# Designing a minibinder for a DUF448 domain-containing protein

The target is a DUF448 domain-containing protein.

Target sequence: MSLDFGGQPTGSPKWRLVHPLRQRTTMALLRCQVCTVQLKRSDGILFVETADDRDDYTGPVKTAQPPVCLEHARMAARRCPRLRAKGHVALLATRFPLYGVIGTPYQYTADGIQPLSSTDVPLPYSHPQIGWFLASQLVRELREYTVVNLDDLVPAA

Starting binder sequence: QKFKPKILEYKFSDKISVRVFKNNPKSNIWFGILRVKLDNDEGADVIINSDLIEGKSQEEVKKKAEKYYKFY

Modelled complex:
């Protein structure tokens, strides 16, 4: 059986590995990936990406990196080895719908559930085979955002 | 040859459930798949299948699933 799911790649490499359960819950509930505080900024939800010279940030950004509060965004920019090495981009997003999942496709067999090769390309929720995935990561699409300087932001109330 | 197990569903809330089944009718091993309905403000709500849970009984799988459900 050939399984071609046709997903779209995410934009930036991940700068922090987040346990799958935490990744899913913080992405689903819009909580900080580091401290799990509920994000409540009136001006948007803050996402931090590894810098990528080929992205001019004029279109939608697909990300599996959960959001961060301002405190931990600043800490990550200063101290995360990957962000120090490659740079960061801070995106203050106002539209960020769920796009799809990264995970492991499966099928029922005579021997039970058989996981197939996982993929690091997200499968959009509209895909007819979405029900055959065990999701490890949720992906959001940042559709409206401002590239910001973290030093210019004011803490949420 | 395809095997299609009988699936039982236990709801924890209007958004979170576990589907419980055996992969082999004669096995003592039960499986659960956690299903989570997520709000998607700009589209239809989405349902993910996330955690594969294993247990020695329906009840053990349901109890393990409660540990995952509380994080949502």
């Amino acid at each position: 059986m050939s399984l071609d799911f046709g997903g779209q790649p995410t934009g930036s490499p991940k700068w922090r590995l987040v346990h799958p359960l935490r990744q899913r819950t913080t992405m689903a509930l819009l909580r900080c990936q580091v401290c799990t505080v509920q994000l409540k900024r009136s001006d948007g939800i803050l996402f931090v990406e590894t810098a990528d010279d080929r992205d001019d940030y004029t279109g939608p950004v697909k990300t599996a990196q959960p959001p961060v509060c301002l405190e931990h965004a600043r800490m990550a920019a200063r101290r995360c080895p990957r962000l120090r090495a490659k740079g960061h981009v801070a995106l203050l997003a106002t539209r960020f719908p769920l796009y799809g999942v990264i995970g492991t496709p499966y099928q029922y067999t005579a021997d039970g559930i058989q996981p197939l090769s996982s993929t690091d390309v997200p499968l959009p929720y509209s895909h007819p085979q979405i029900g055959w995935f065990l999701a490890s990561q949720l992906v959001r699409e940042l559709r409206e955002y401002t590239v910001v300087n973290l030093d210019d932001l004011v803490p949420a109330a | 040859q395809k095997f299609k197990p009988k699936i039982l569903e236990y709801k924890f809330s209007d958004k979170i459930s576990v589907r419980v089944f055996k992969n082999n009718p004669k096995s003592n091993i039960w499986f659960g798949i956690l299903r989570v309905k997520l709000d998607n403000d700009e589209g239809a709500d989405v349902i993910i299948n996330s955690d594969l849970i294993e247990g020695k009984s329906q009840e053990e799988v349901k109890k393990k699933a409660e540990k995952y459900y509380k994080f949502y």

All structures and binding outcomes described here are predicted by computation, and none has been measured in a laboratory.

## The binder's ends and the loop facing target Leu98

What happens when Y72F removes the hydroxyl from the binder's C-terminal side chain?

Result: By the model, the mutant is less likely to bind than the starting design, which remains the incumbent, or best so far. Binder Tyr72 hydrogen-bonds to target Arg24 and rests against target Thr25. Phenylalanine keeps the Thr25 contact but cannot make the hydrogen bond, which probably explains the loss.

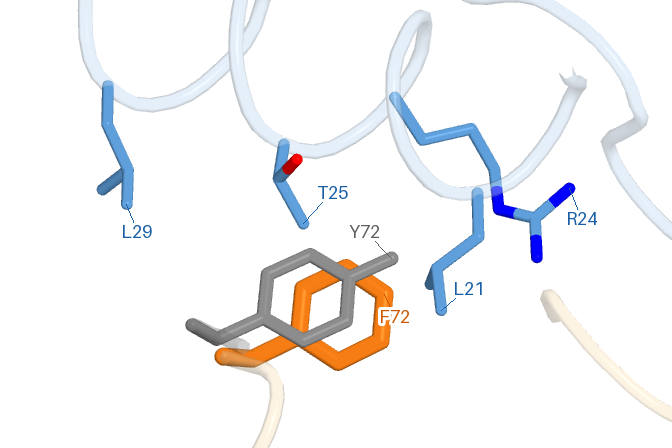
Y72F is shown with target Leu21, Arg24, Thr25 and Leu29, with the old side chain in gray, the new one in orange and target residues in blue. These views use one predicted model apiece and draw its polar contacts as dashes; a bond that most other predictions lack is treated as absent in the text.

How does N40D, an amide-to-acid change in a binder loop, fare?

Result: The model rates it about as likely to bind as the incumbent, so it is not kept. Binder Asn40 lies against target Leu98 and hydrogen-bonds to its backbone, whereas aspartate only grazes target Pro97. The asparagine's contacts therefore seem dispensable.

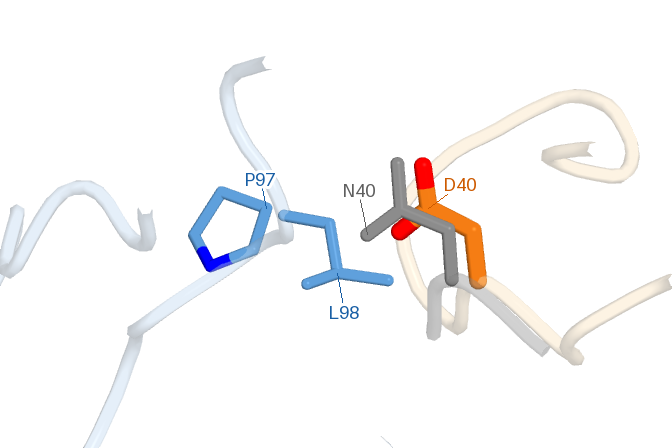
N40D is shown beside target Pro97 and Leu98.

What does Y72L do at the binder's C-terminus?

Result: Binding becomes less likely in the model. Leucine loses the hydrogen bond to target Arg24 and scarcely reaches target Thr25. Together with Y72F, this suggests that a hydrophobic side chain alone does not replace tyrosine's ring and hydroxyl.

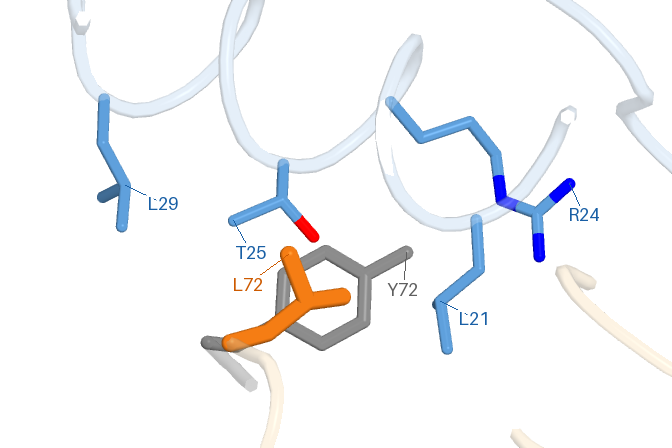
Y72L appears with target Leu21, Arg24, Thr25 and Leu29.

How does the binder respond to P5F+D51A?

Result: The model finds this mutant less likely to bind. Binder Phe5 touches target Tyr108, as the proline did. Binder Ala51 gives up the aspartate's salt bridge to target Arg24 and only brushes target Leu134. The lost charge pair is a plausible cause, though neither mutation is tested alone.

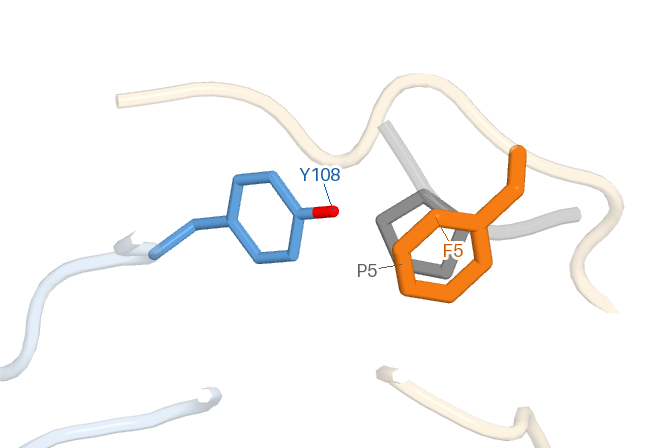
P5F is shown with target Tyr108, with the old binder laid onto the new pose.

What follows from combining two loop mutations in F3Y+N40D?

Result: The pair is more likely to bind, by the model, and both mutations enter the incumbent. Binder Tyr3 skims target Tyr108, Thr109 and Ala110, much as phenylalanine did. Binder Asp40 trades the asparagine's contacts for a hydrogen bond between its own backbone and that of target Leu98. Since N40D alone is neutral, Tyr3 probably contributes, by itself or with Asp40, although its contacts do not show how.

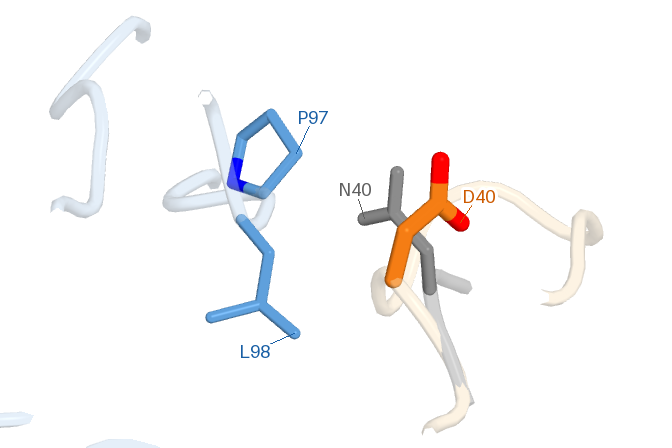
The N40D mutation of this pair is shown with target Pro97 and Leu98.

## The acidic loop and the binder's strands

What is the effect of reversing a binder charge with E42R?

Result: The mutant is far less likely to bind, according to the model. Binder Glu42 forms salt bridges with target Arg95 and Arg143 and leans on target Pro97. Arginine instead puts a positive charge near Arg95, so repulsion probably replaces attraction. The neighbouring links from binder Asp40 to target Leu98 and from binder Asp41 to target Arg41 also disappear.

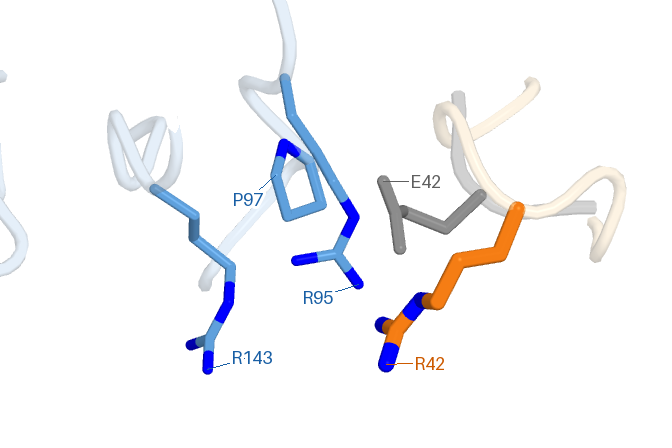
E42R is shown among target Arg95, Pro97 and Arg143.

How does P5D+N49Y compare with the incumbent?

Result: In the model, binding is far less likely. Binder Asp5 loses the proline's contact with target Tyr108. On the binder's fourth strand, Asn49 hydrogen-bonds to the backbone of target Gly131 and pairs backbone to backbone with target Ala135, while tyrosine merely lies against Gly131. Disturbed strand pairing may be costly, but the two mutations' effects cannot be separated.

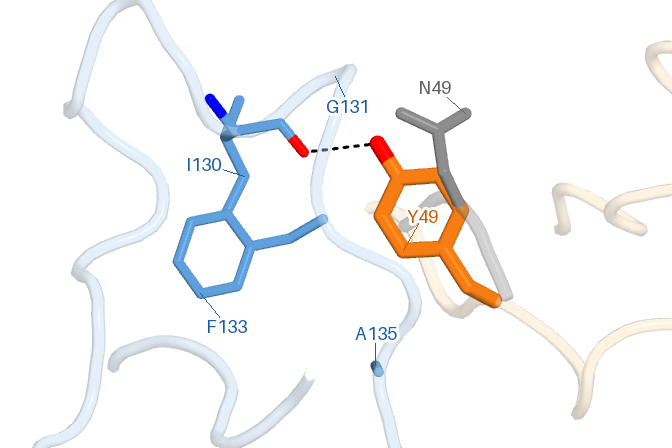
N49Y appears with target Ile130, Gly131, Phe133 and Ala135.

What happens when V46W puts a larger side chain on the fourth strand?

Result: The model judges the mutant less likely to bind. Binder Val46 sits against target Tyr125. Tryptophan keeps that contact, adds a backbone hydrogen bond to it and reaches target Leu98. However, binder Leu38 loses target Ala28, and the same Asp40 and Asp41 links break as with E42R. The bulky ring may gain its contacts by displacing its neighbours.

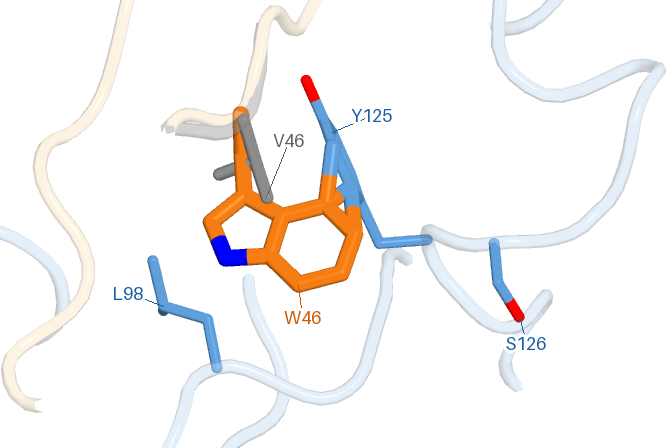
V46W is shown with target Leu98, Tyr125 and Ser126.

What does F31L+Y72F do to the design?

Result: It is about equally likely to bind by the model, and the incumbent stays. On the third strand, binder Leu31 settles against target Ile113, which phenylalanine hardly reached. Binder Phe72 loses the hydrogen bond to target Arg24 but lies against Arg24, Thr25 and Ala28 of the target. F31L may offset the cost seen earlier for Y72F, though the incumbent has also changed since then.

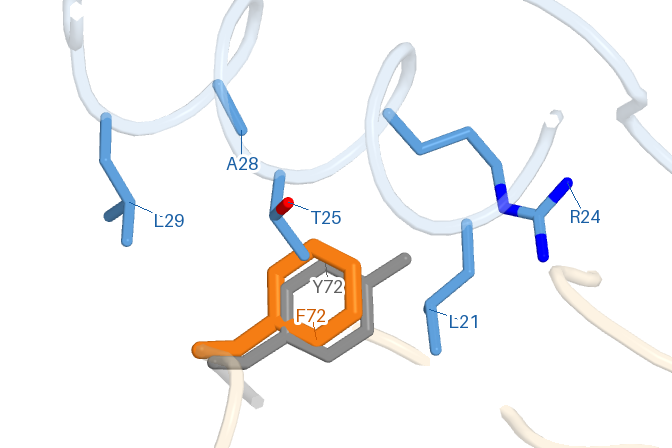
Y72F is shown with target Leu21, Arg24, Thr25, Ala28 and Leu29.

## The binder's sheet, helix and outer positions

Does P25E, in a binder loop, change the prediction?

Result: The mutant is more likely to bind, by the model, and P25E joins F3Y+N40D in the incumbent. Neither proline nor glutamate makes a lasting target contact here, although binder Tyr3 now sits closer against target Tyr108 and Thr109. The benefit may be indirect, through loop shape or overall charge.

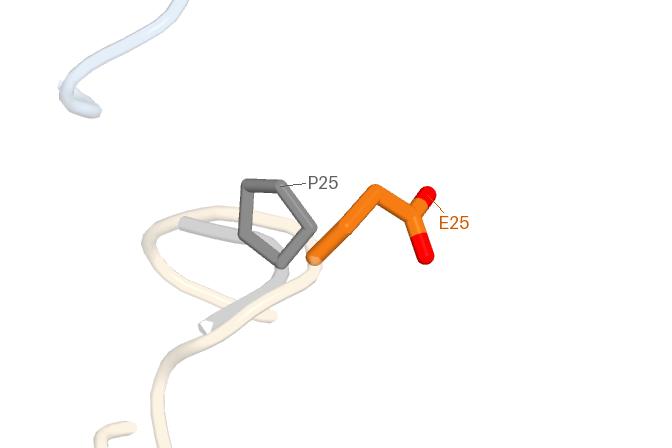
P25E is shown with no target residue close enough to draw.

What comes of trimming a methyl group from the second strand with I16V?

Result: The model makes binding less likely. Neither side chain has a steady contact with the target, yet binder Asp40 loses its backbone bond to target Leu98, while binder Leu38 and Ile48 gain contacts. The contacts give no clear explanation, but the smaller residue might alter packing within the binder.

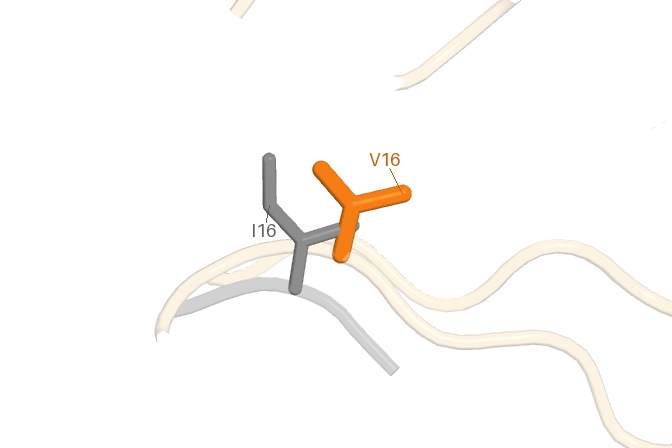
I16V appears without any target residue in drawing range.

How does F21H+I33A, on the second and third strands, fare?

Result: This mutant is far less likely to bind in the model. Binder His21 keeps the phenylalanine's contacts with target Tyr108 and Ile113 and adds a hydrogen bond to Tyr108. Binder Ile33 nestles against target Trp132 and Leu134, whereas alanine only grazes Leu134. Several links from the acidic loop also vanish. A thinner hydrophobic patch is a reasonable explanation, but neither mutation can be singled out.

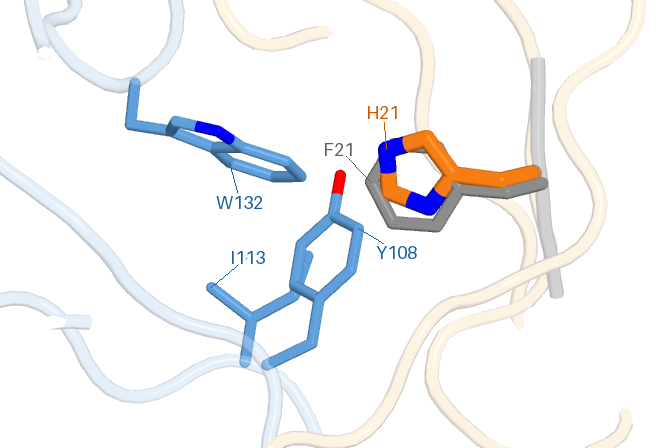
F21H is shown with target Tyr108, Ile113 and Trp132.

What does adding a hydroxyl with F71Y do on the binder's helix?

Result: The modelled likelihood of binding is essentially unchanged, and the mutation is not kept. Both rings rest on target Leu21, and the hydroxyl finds no target partner. The position appears to accept either aromatic residue.

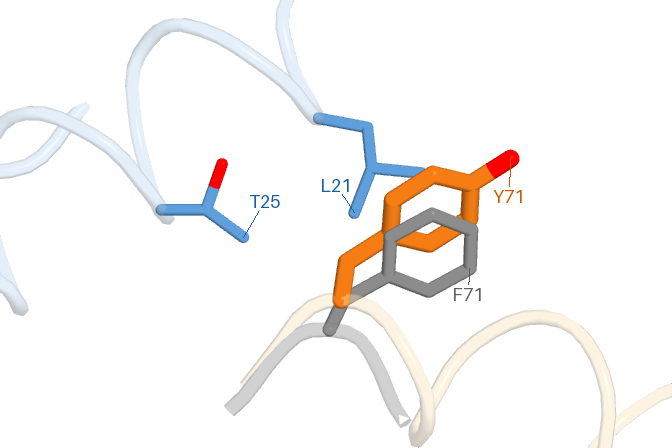
F71Y appears beside target Leu21 and Thr25.

What about Y69K, on the same helix?

Result: By the model, binding is more likely, so Y69K joins the incumbent. Neither tyrosine nor lysine holds a target contact here. Elsewhere, binder Ile7, Ile33 and Ile48 gain contacts with target Tyr108, Ile113 and Ala135 respectively, while binder Asn23 loses a hydrogen bond to the backbone of target Ile113. This suggests an indirect change in how the binder sits.

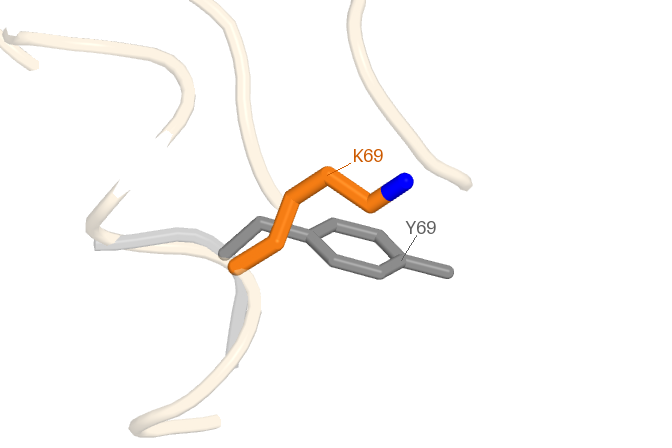
Y69K is shown with no target residue near enough to include.

How does the third strand respond to an aromatic ring in L38F?

Result: The model rates the mutant far less likely to bind. Leucine and phenylalanine both touch target Ala28, Leu98 and Leu138. With the ring, however, binder Asp40 loses its backbone bond to target Leu98, and binder Ile48 loses target Ala135. The site seems sized for leucine, with the larger, stiffer side chain perhaps wedging nearby surfaces apart.

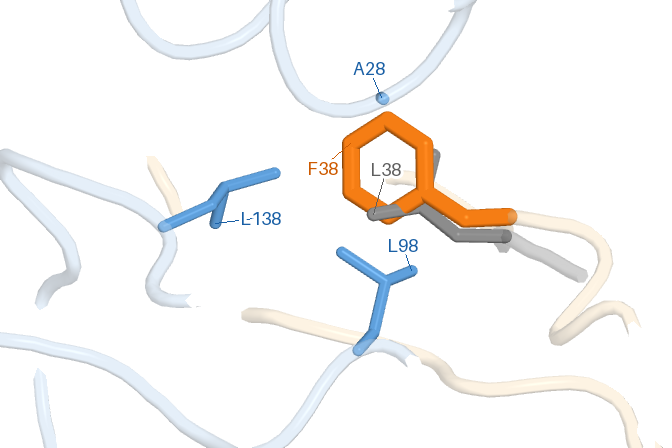
L38F is shown among target Ala28, Leu98 and Leu138.

## The N-terminal segment and the acidic loop

What happens with Y3F+F71L?

Result: Binding is less likely, according to the model. Binder Phe3 keeps the tyrosine's contacts with target Thr109 and Ala110 but loses target Tyr108. Binder Leu71 still meets target Leu21. The contacts gained with Y69K disappear as well, and either mutation could be responsible.

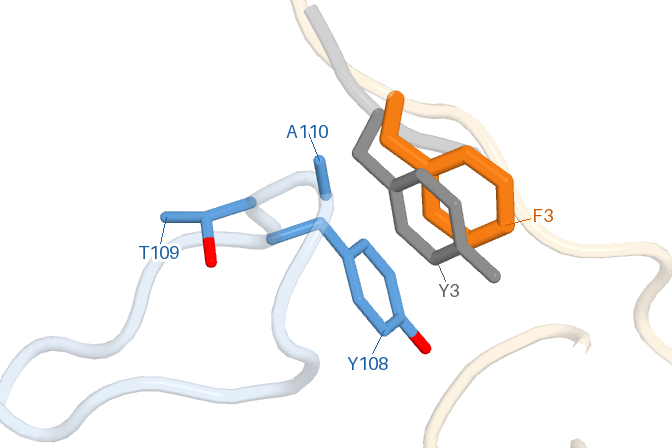
Y3F appears with target Tyr108, Thr109 and Ala110.

What is the effect of a small, neutral side chain in E42S?

Result: The mutant is less likely to bind, by the model. Serine loses the salt bridges to target Arg95 and Arg143 and the contact with target Pro97. Removing the charge appears to cost less than reversing it did in an earlier incumbent, which fits a preference for an acid at binder position 42.

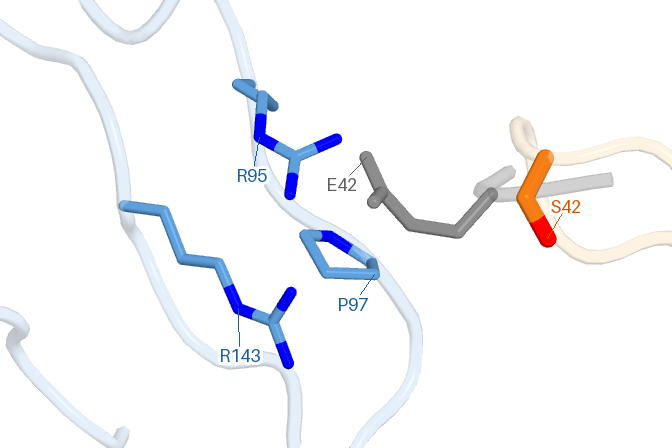
E42S is shown with target Arg95, Pro97 and Arg143.

How does Y3L, an aromatic-to-aliphatic change, compare?

Result: The model finds it less likely to bind than the incumbent. Leucine touches target Tyr108, Thr109 and Ala110, just as tyrosine does. Binder Lys22 and Asn23 gain hydrogen bonds, but binder Ile7, Ile33 and Ile48 lose the contacts that came with Y69K. As those also vanish in Y3F+F71L, tyrosine may help position the wider interface.

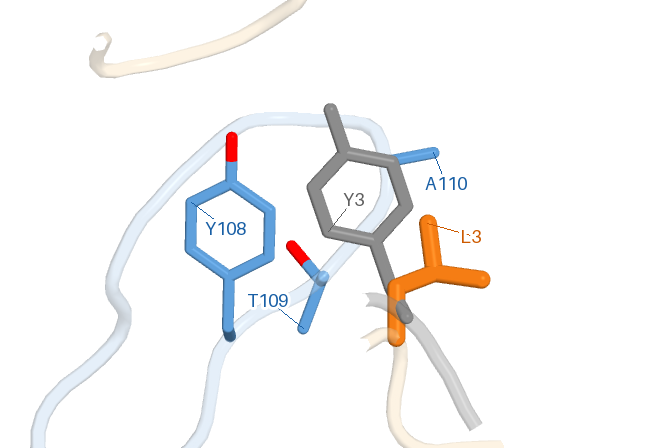
Y3L is shown beside target Tyr108, Thr109 and Ala110.

What does P5D+D41E do to these two regions?

Result: In the model, the pair is less likely to bind. Binder Asp5 again loses the proline's contact with target Tyr108. Binder Asp41 forms salt bridges with target Arg41 and Arg140, whereas the longer glutamate holds neither despite its identical charge. Side-chain length may matter here, but P5D could also account for the outcome.

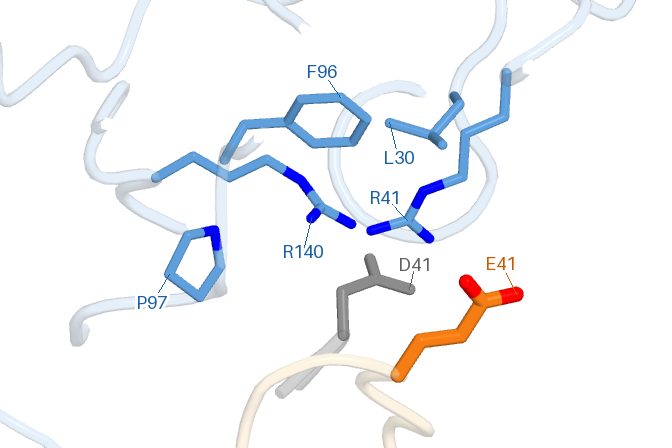
D41E appears with target Leu30, Arg41, Phe96, Pro97 and Arg140.

## The whole interface

The best design carries F3Y+P25E+N40D+Y69K. By the model, it is far more likely to bind than the starting design, and its interface is predicted with confidence.

Final binder sequence: QKYKPKILEYKFSDKISVRVFKNNEKSNIWFGILRVKLDDDEGADVIINSDLIEGKSQEEVKKKAEKYKKFY

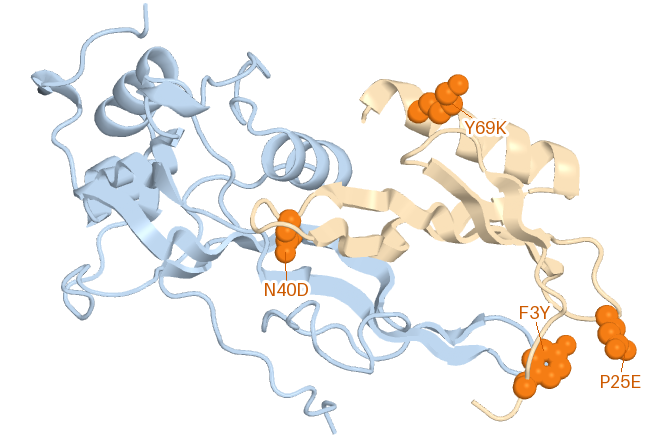
The final complex is shown with the target in pale blue, the binder in pale orange and the side chains that differ from the start as orange spheres.

The predictions favor an acidic binder loop facing the target's arginines. Binder Asp41 pairs with target Arg41 and Arg140, and binder Glu42 with target Arg95 and Arg143. Beside them, the backbone of binder Asp40 bonds to target Leu98. On the fourth strand, binder Asn49 bonds to the backbones of target Gly131 and Ala135, and binder Asp51 supplies an acid for target Arg24.

They also favor hydrophobic side chains of fitting size. Binder Leu38 sits among target Ala28, Leu98 and Leu138, and binder Val46 and Ile48 meet target Tyr125. Binder Tyr3, Pro5, Ile7, Phe21 and Ile33 cover the region around target Tyr108 and Ile113. Phenylalanine or tyrosine suits binder position 71, against target Leu21. Tyrosine is preferred at binder position 72, although its hydrogen bond to target Arg24 is absent from the final structure. Away from direct contact, binder Glu25 and Lys69 are favored for reasons that remain uncertain.

The predictions weigh most clearly against a positive charge at binder position 42 and an aromatic ring at 38. They also disfavor serine at 42, tryptophan at 46, leucine at 3 and valine at 16. On the weaker evidence of paired mutations, they discourage replacing binder Pro5, Asp41, Asn49 or Asp51, or thinning the hydrophobic patch formed by binder Phe21 and Ile33.